Q: The target is the UPF0102 protein SAMN04488035_0872 from Actinomycetes.

Target sequence: MRAKDAVGQYGERTAARFLEDCGYALVARNWRGTGGELDIVALDGDEVVVVEVKTRTSTAFGHPAQAVTPRKLARLRRLAGEWLTTYEPYVASVRIDVVAVTAQRQGRAVVEHLVGVC

Starting binder: LNLKFMRFSDKIFKAVRKVEEGNIITYRFFYPLEGGMELALQVTFRREKVNGKDRYPIIRTFLQEVPRGQ

A model of the two together, with the target as the first chain:
């Protein structure tokens, strides 16, 4: 495992725990669709939540999470649609969230959750 | 909306600050840790009208460990 892969895996585990603490039910991690993957798929009640996880180390002063680019958003929307077609859940809606995880040299990661980045 | 406490991650966090700017409401909660540290949980709500009722969905949450009083 390369160091870059390890930081990403830490970020995704941290995001997953954070979302469970928020009361979400996680239904998929690293779900591979056509031409990409979804980091986390979760349920917030009857809403499907596709969560993009952004991870970085604390090598500079911290920054708030940023919205995904329009191209990444389009890709996430397409992959979310594929997930829904594959599993056909009974849900009222779907949304896309971002969780930004900043790994610290010591102590807990800084976690920021942006709800519904459209 | 008037929160004094919030349960998060099996902990009861205490509200220490509320800032309201239009329909955006931001609370800062804290939970004490040993060694003069605390967990800071900042939660941002948006006031909305849904079917004539006020709703306060969370739009942003920010969690970090900080020295107490910072």
């Amino acid at each position: 495992m390369r160091a870059k892969d390890a930081v990403g895996q830490y970020g995704e585990r941290t995001a997953a725990r954070f979302l469970e603490d928020c009361g979400y039910a996680l239904v998929a991690r690293n779900w591979r669709g056509t031409g990409g993957e979804l980091d986390i798929v979760a349920l917030d009640g009857d809403e499907v939540v596709v969560v993009e996880v952004k991870t970085r180390t604390s090598t500079a002063f911290g920054h708030p999470a940023q919205a995904v680019t329009p191209r990444k958003l389009a890709r996430l929307r397409r992959l979310a649609g594929e997930w829904l077609t594959t599993y056909e859940p009974y849900v009222a809606s779907v949304r896309i969230d971002v969780v930004a995880v900043t790994a610290q040299r010591q102590g807990r990661a800084v976690v920021e959750h942006l709800v519904g980045v459209c | 909306l008037n929160l004094k406490f919030m349960r998060f991650s099996d902990k009861i966090f205490k509200a220490v600050r509320k800032v309201e700017e239009g329909n955006i409401i931001t609370y800062r909660f804290f939970y004490p840790l040993e060694g003069g540290m605390e967990l800071a949980l900042q939660v941002t709500f948006r006031r909305e009208k849904v079917n004539g009722k006020d709703r306060y969905p969370i739009i942003r949450t920010f969690l970090q460990e900080v020295p107490r009083g910072q």

A: Every structure and binding effect discussed here is computed rather than measured.

Q: Does F62->L in the binder leave binding unchanged?

A: No, predicted binding goes up sharply. Position 62 lies in the binder strand that pairs with a target strand. Phenylalanine rests against the target's V110 and E112, while leucine touches only E112. A lost contact doesn't explain the gain, though a smaller hydrophobic side chain may let the strands fit together more easily. This variant becomes the parent sequence, the best so far and the base for further substitutions.

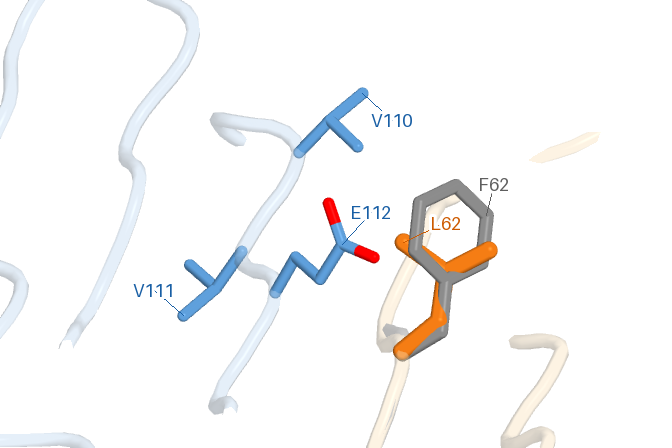
F62->L beside V110, V111 and E112, with the old side chain gray, the new one orange and target residues blue. Dashes in these pictures mark polar contacts in a single prediction; a bond that most other predictions lack is treated as absent in the text.

Q: What happens to binding if we go with L39->Q + I59->L + L62->Y?

A: It is predicted to get much weaker, so the parent sequence stays. There, L39 lies against the target's R108, I59 makes a backbone hydrogen bond with its V115, and L62 meets its E112. The variant cannot be placed reliably, so its contacts are unknown. Tyrosine puts a ring back at 62 and may undo the previous gain, but this step doesn't isolate it.

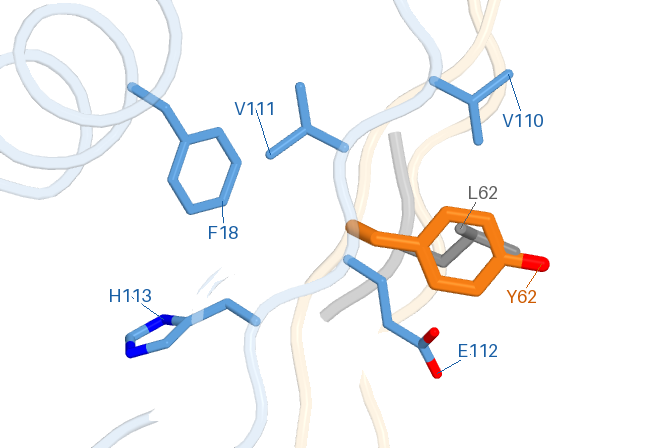
L62->Y laid onto the parent's pose, near target residues F18 and V110 to H113.

Q: Is S9->N + T61->S + L63->W harmful or helpful?

A: Very harmful, the predictions suggest, and it is dropped. N9 still touches the target's D21 but loses serine's hydrogen bond to it. S61 keeps the backbone bond to the target's H113 but, lacking threonine's methyl group, no longer reaches F18 on the target's helix. W63 retains leucine's contacts and adds packing against the target's V111, which doesn't rescue the combination.

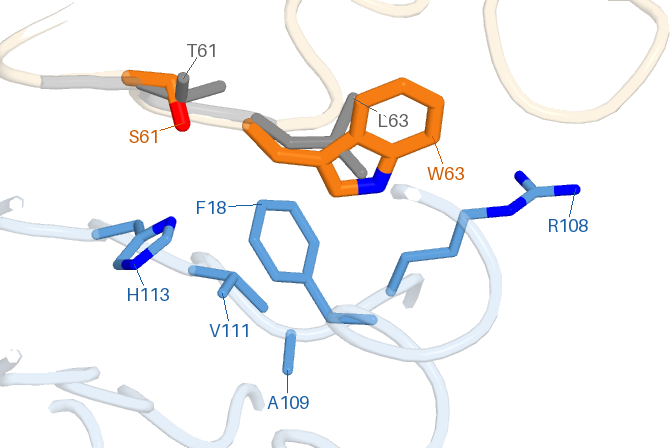
L63->W and T61->S with target residues including F18, V111 and H113.

Q: I'm deciding whether to order I59->L + L62->K + E65->V. Does it bind better or worse than the parent sequence?

A: Worse; computed binding drops steeply, and no dependable arrangement emerges. Lysine at 62 might seem a match for the target's acidic E112, but it replaces a hydrophobic contact. Valine removes a negative charge near the target's R108, which E65 only grazes in the parent sequence. Any of the three could be responsible, and none is kept.

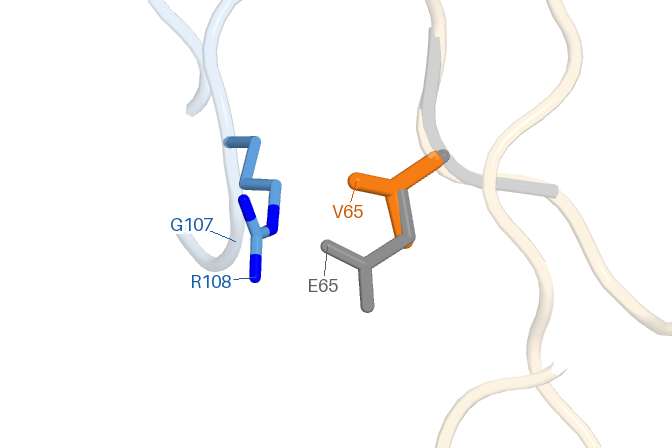
E65->V laid onto the parent's pose, beside the target's G107 and R108.

Q: Is S9->G + F30->V + R55->E worth pursuing for binding?

A: Yes, it is predicted to bind better and becomes the parent sequence. In the binder's loop, S9 touches and hydrogen-bonds to the target's D21, whereas G9 bonds to it backbone to backbone. Glycine's flexibility may help the loop meet the helix. Positions 30 and 55 have no lasting target contact before or after, but could contribute through the binder's fold.

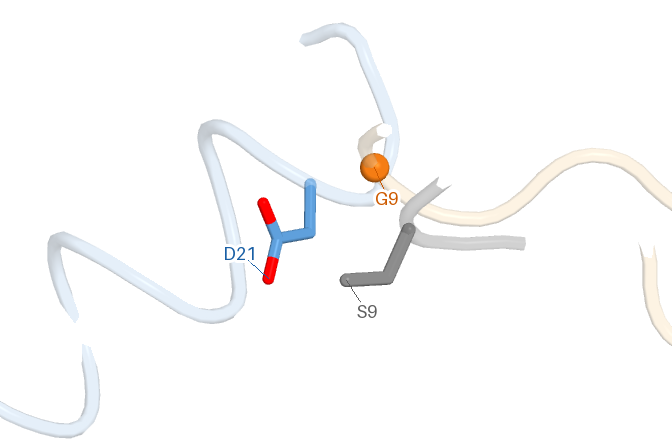
S9->G beside the target's D21.

Q: How should I59->W + L63->W + E65->W be ranked against the parent sequence?

A: Far below it in predicted binding, so it is set aside. I59 and L63 supply backbone bonds to the target's V115 and V111, and L63 also leans on its F18. The variant's placement is uncertain. Three bulky rings on one strand may disturb that pairing, and the charge at 65 is gone too.

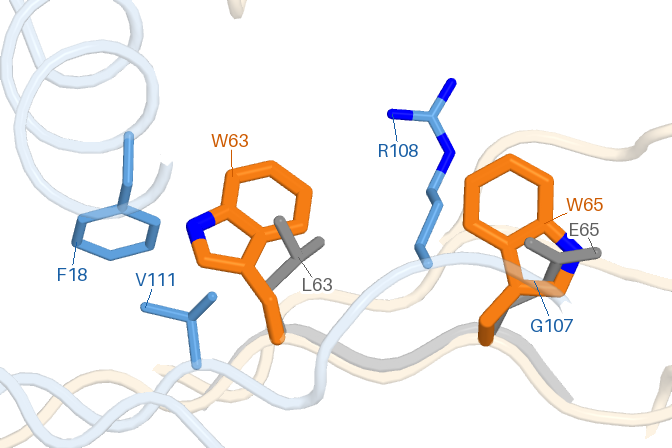
L63->W and E65->W laid onto the parent's pose, with the target's F18, G107, R108 and V111.

Q: Does I59->S leave binding unchanged?

A: No, modelled binding goes down, and isoleucine stays. Both residues make the same backbone bond with the target's V115, so the contacts don't explain the loss. Isoleucine favors strand geometry more than serine does, and may steady this end of the pairing.

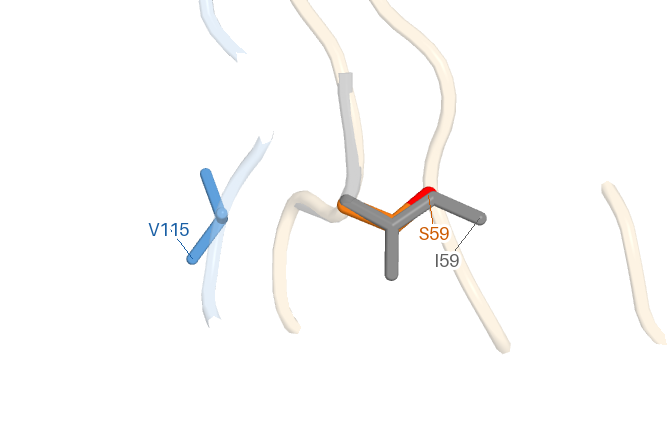
I59->S beside the target's V115.

Q: What happens to binding if we go with Q64->F?

A: Nothing really; the prediction is roughly unchanged. Glutamine and phenylalanine both lie against the target's V110, and the more hydrophobic ring appears to add little there. The parent sequence keeps Q64.

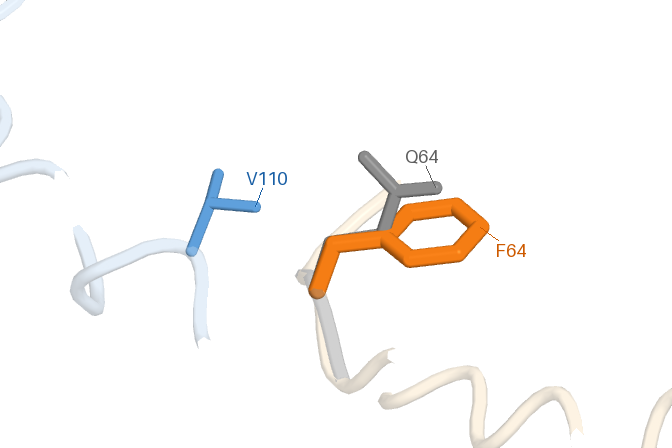
Q64->F beside the target's V110.

Q: Is I59->M + T61->H + L63->W harmful or helpful?

A: Strongly harmful to predicted binding, so it isn't carried forward. In the parent sequence, these positions make backbone bonds to the target's V115, H113 and V111, and both 61 and 63 touch its F18. Two larger rings might crowd F18, though there is no trustworthy model of the new complex to confirm it.

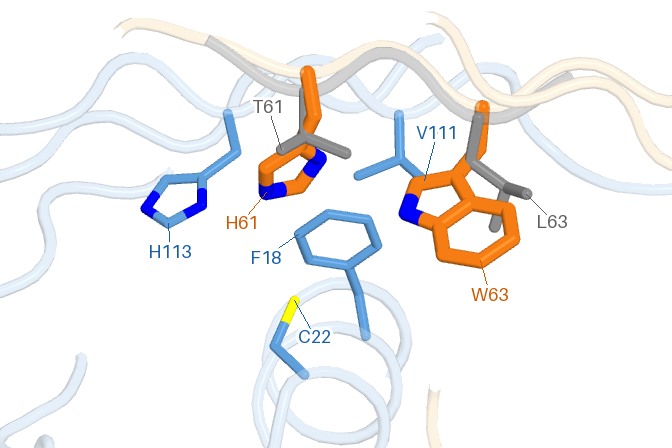
T61->H and L63->W laid onto the parent's pose, with the target's F18, C22, V111 and H113.

Q: If I order L33->I + I58->K + R60->E, should I expect better or worse binding?

A: Much worse, by the computation, and the parent sequence stands. L33 and I58 only brush the target, but R60 forms a salt bridge with its E112 and lies against its L114. The new contacts can't be established. Reversing the charge would set one glutamate beside another, a plausible but unisolated cause.

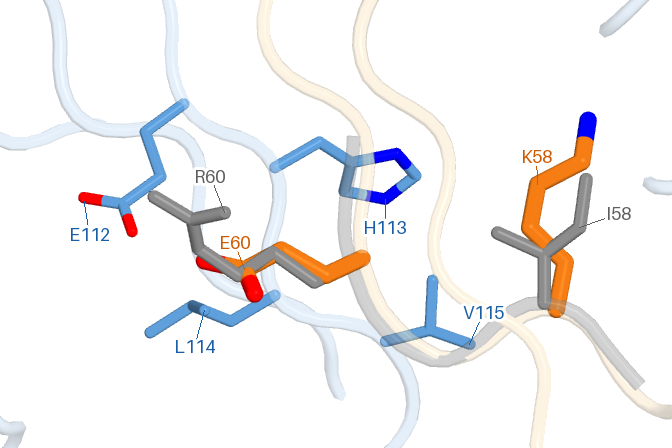
R60->E and I58->K laid onto the parent's pose, along target residues E112 to V115.

Q: Is E65->M worth pursuing for binding?

A: No, it is predicted to bind far worse, with no well-defined position on the target. E65 only grazes the target's G107 and R108 in the parent sequence, so direct contact hardly accounts for the drop. It does form a salt bridge with R108 in the starting binder, suggesting an attraction that neutral methionine cannot supply. E65 stays.

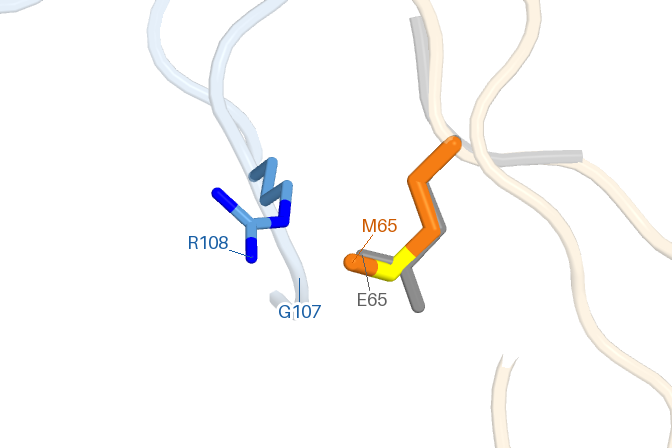
E65->M laid onto the parent's pose, beside the target's G107 and R108.

Q: How should F8->R + L62->G + E65->D be ranked against the parent sequence?

A: Far below it in the predictions, and it is discarded. F8 nestles against the target's F18, D21 and C22; where arginine goes is unclear, as the complex is poorly defined. Glycine removes the side chain that meets the target's E112 and may loosen the strand, while aspartate keeps the charge at 65 with less reach. Their effects can't be separated.

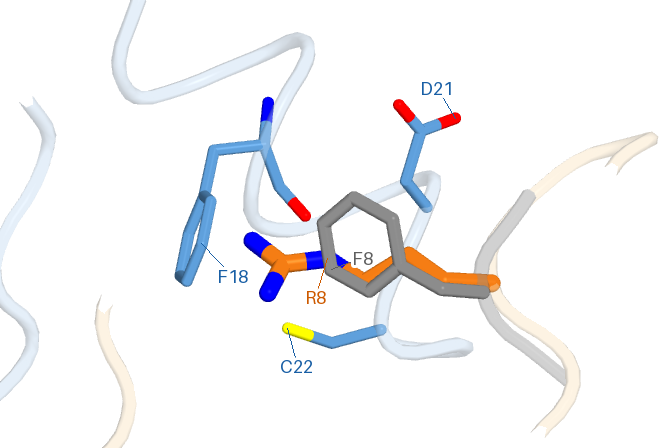
F8->R laid onto the parent's pose, with the target's F18, D21 and C22.

Q: Does E65->Q leave binding unchanged?

A: No, expected binding goes down a long way, so E65 is retained. Its light contact with the target's loop gives way to a complex too uncertain to read. Glutamine is nearly glutamate's shape but neutral, which strengthens the inference that negative charge near the target's R108 matters.

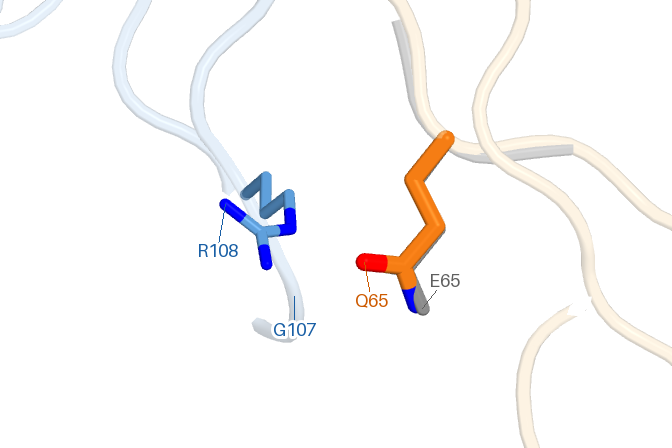
E65->Q laid onto the parent's pose, beside the target's G107 and R108.

Q: What happens to binding if we go with F8->K + L39->Y + T61->Q?

A: It improves in the predictions, making this the parent sequence. Y39 keeps leucine's packing against the target's R108 and adds a hydrogen bond to it. Q61 preserves threonine's contacts with the target's F18 and H113 and gains another hydrogen bond to H113. K8 touches only the target's C22, giving up F18 and D21. The longer polar side chains at 39 and 61 may outweigh that loss, though no substitution is isolated.

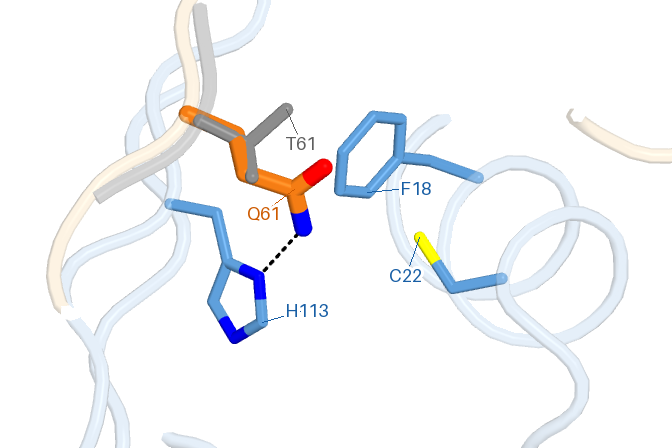
T61->Q with the target's F18, C22 and H113.

Q: Is K8->H + Y39->L + Q42->I harmful or helpful?

A: Very harmful, as modelled, and it is not adopted. H8 touches the target's F18 and D21 instead of C22, and position 42 has no stable target contact either way. L39 still meets the target's R108 but lacks tyrosine's hydrogen bond, which may account for part of the drop.

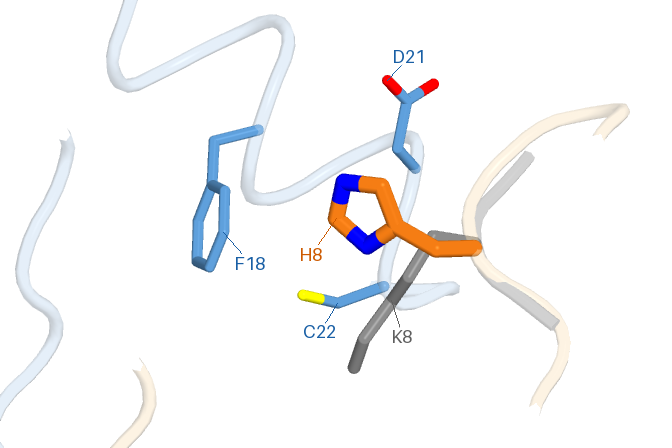
K8->H with the target's F18, D21 and C22.

Q: I'm considering ordering R7->H + G9->H + I59->K. Does it bind better or worse than the parent sequence?

A: Worse; predicted binding falls sharply, so the parent sequence stays. H7 loses arginine's faint contact with the target's D21, and H9 only brushes D21 where glycine makes a backbone bond. The binder's K8 leaves the target's C22 while the binder's F5 moves against the helix, suggesting that this segment shifts. K59 keeps the backbone bond to the target's V115, although the serine variant shows that this bond alone is no guarantee.

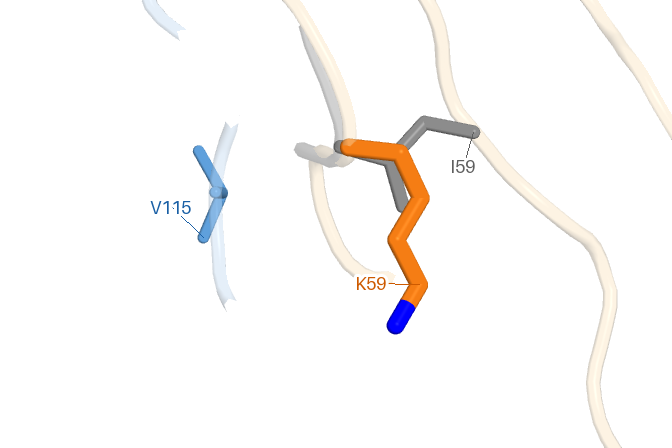
I59->K beside the target's V115.

Q: Is G35->Q + Y39->L + Q61->T worth pursuing for binding?

A: No, it is computed to bind far worse and is left behind. Loop position 35 makes no consistent target contact in either form. L39 and T61 keep the packing and backbone pairing, but the added hydrogen bonds to the target's R108 and H113 disappear. That supports a role for Y39 and Q61 without separating them or excluding an effect at 35.

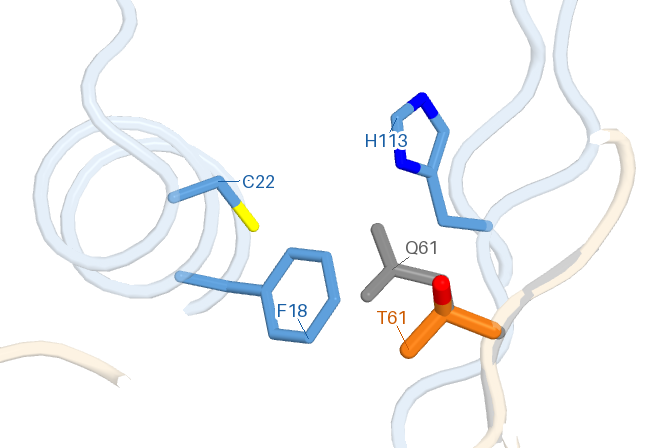
Q61->T with the target's F18, C22 and H113.

Q: Which design ranks highest overall?

A: The one carrying F8->K + S9->G + F30->V + L39->Y + R55->E + T61->Q + F62->L. It is predicted to bind far better than the starting binder, and its interface is modelled with confidence.

Its sequence: LNLKFMRKGDKIFKAVRKVEEGNIITYRFVYPLEGGMEYALQVTFRREKVNGKDEYPIIRQLLQEVPRGQ

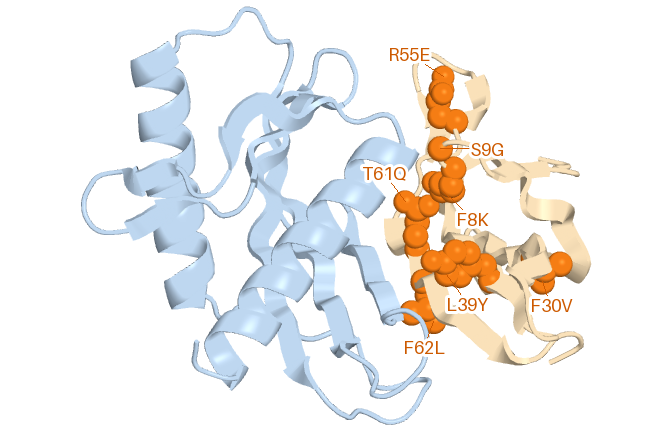
The whole final complex, with the target pale blue, the binder pale orange and side chains that differ from the start as orange spheres.

Q: What does this target want from a binder?

A: The predictions favor a strand whose positions 59, 61 and 63 pair with the backbone of the target's V115, H113 and V111. Along it, they prefer isoleucine to serine at 59 and leucine to phenylalanine at 62, while 64 accepts glutamine or phenylalanine. Charges complement the target, with R60 facing its E112 and E65 facing its R108. In the best design, E65 makes both a salt bridge with R108 and a hydrogen bond to its backbone.

With less certainty, because they change in groups, the predictions favor side chains that both pack and hydrogen-bond, namely Y39 at the target's R108 and Q61 at its F18 and H113. The same caution applies to L63 against the target's F18 and a flexible G9 beside its D21. They argue against neutralizing E65 and, from combined substitutions, against reversing the charge at 60 or loading the pairing positions with bulky rings.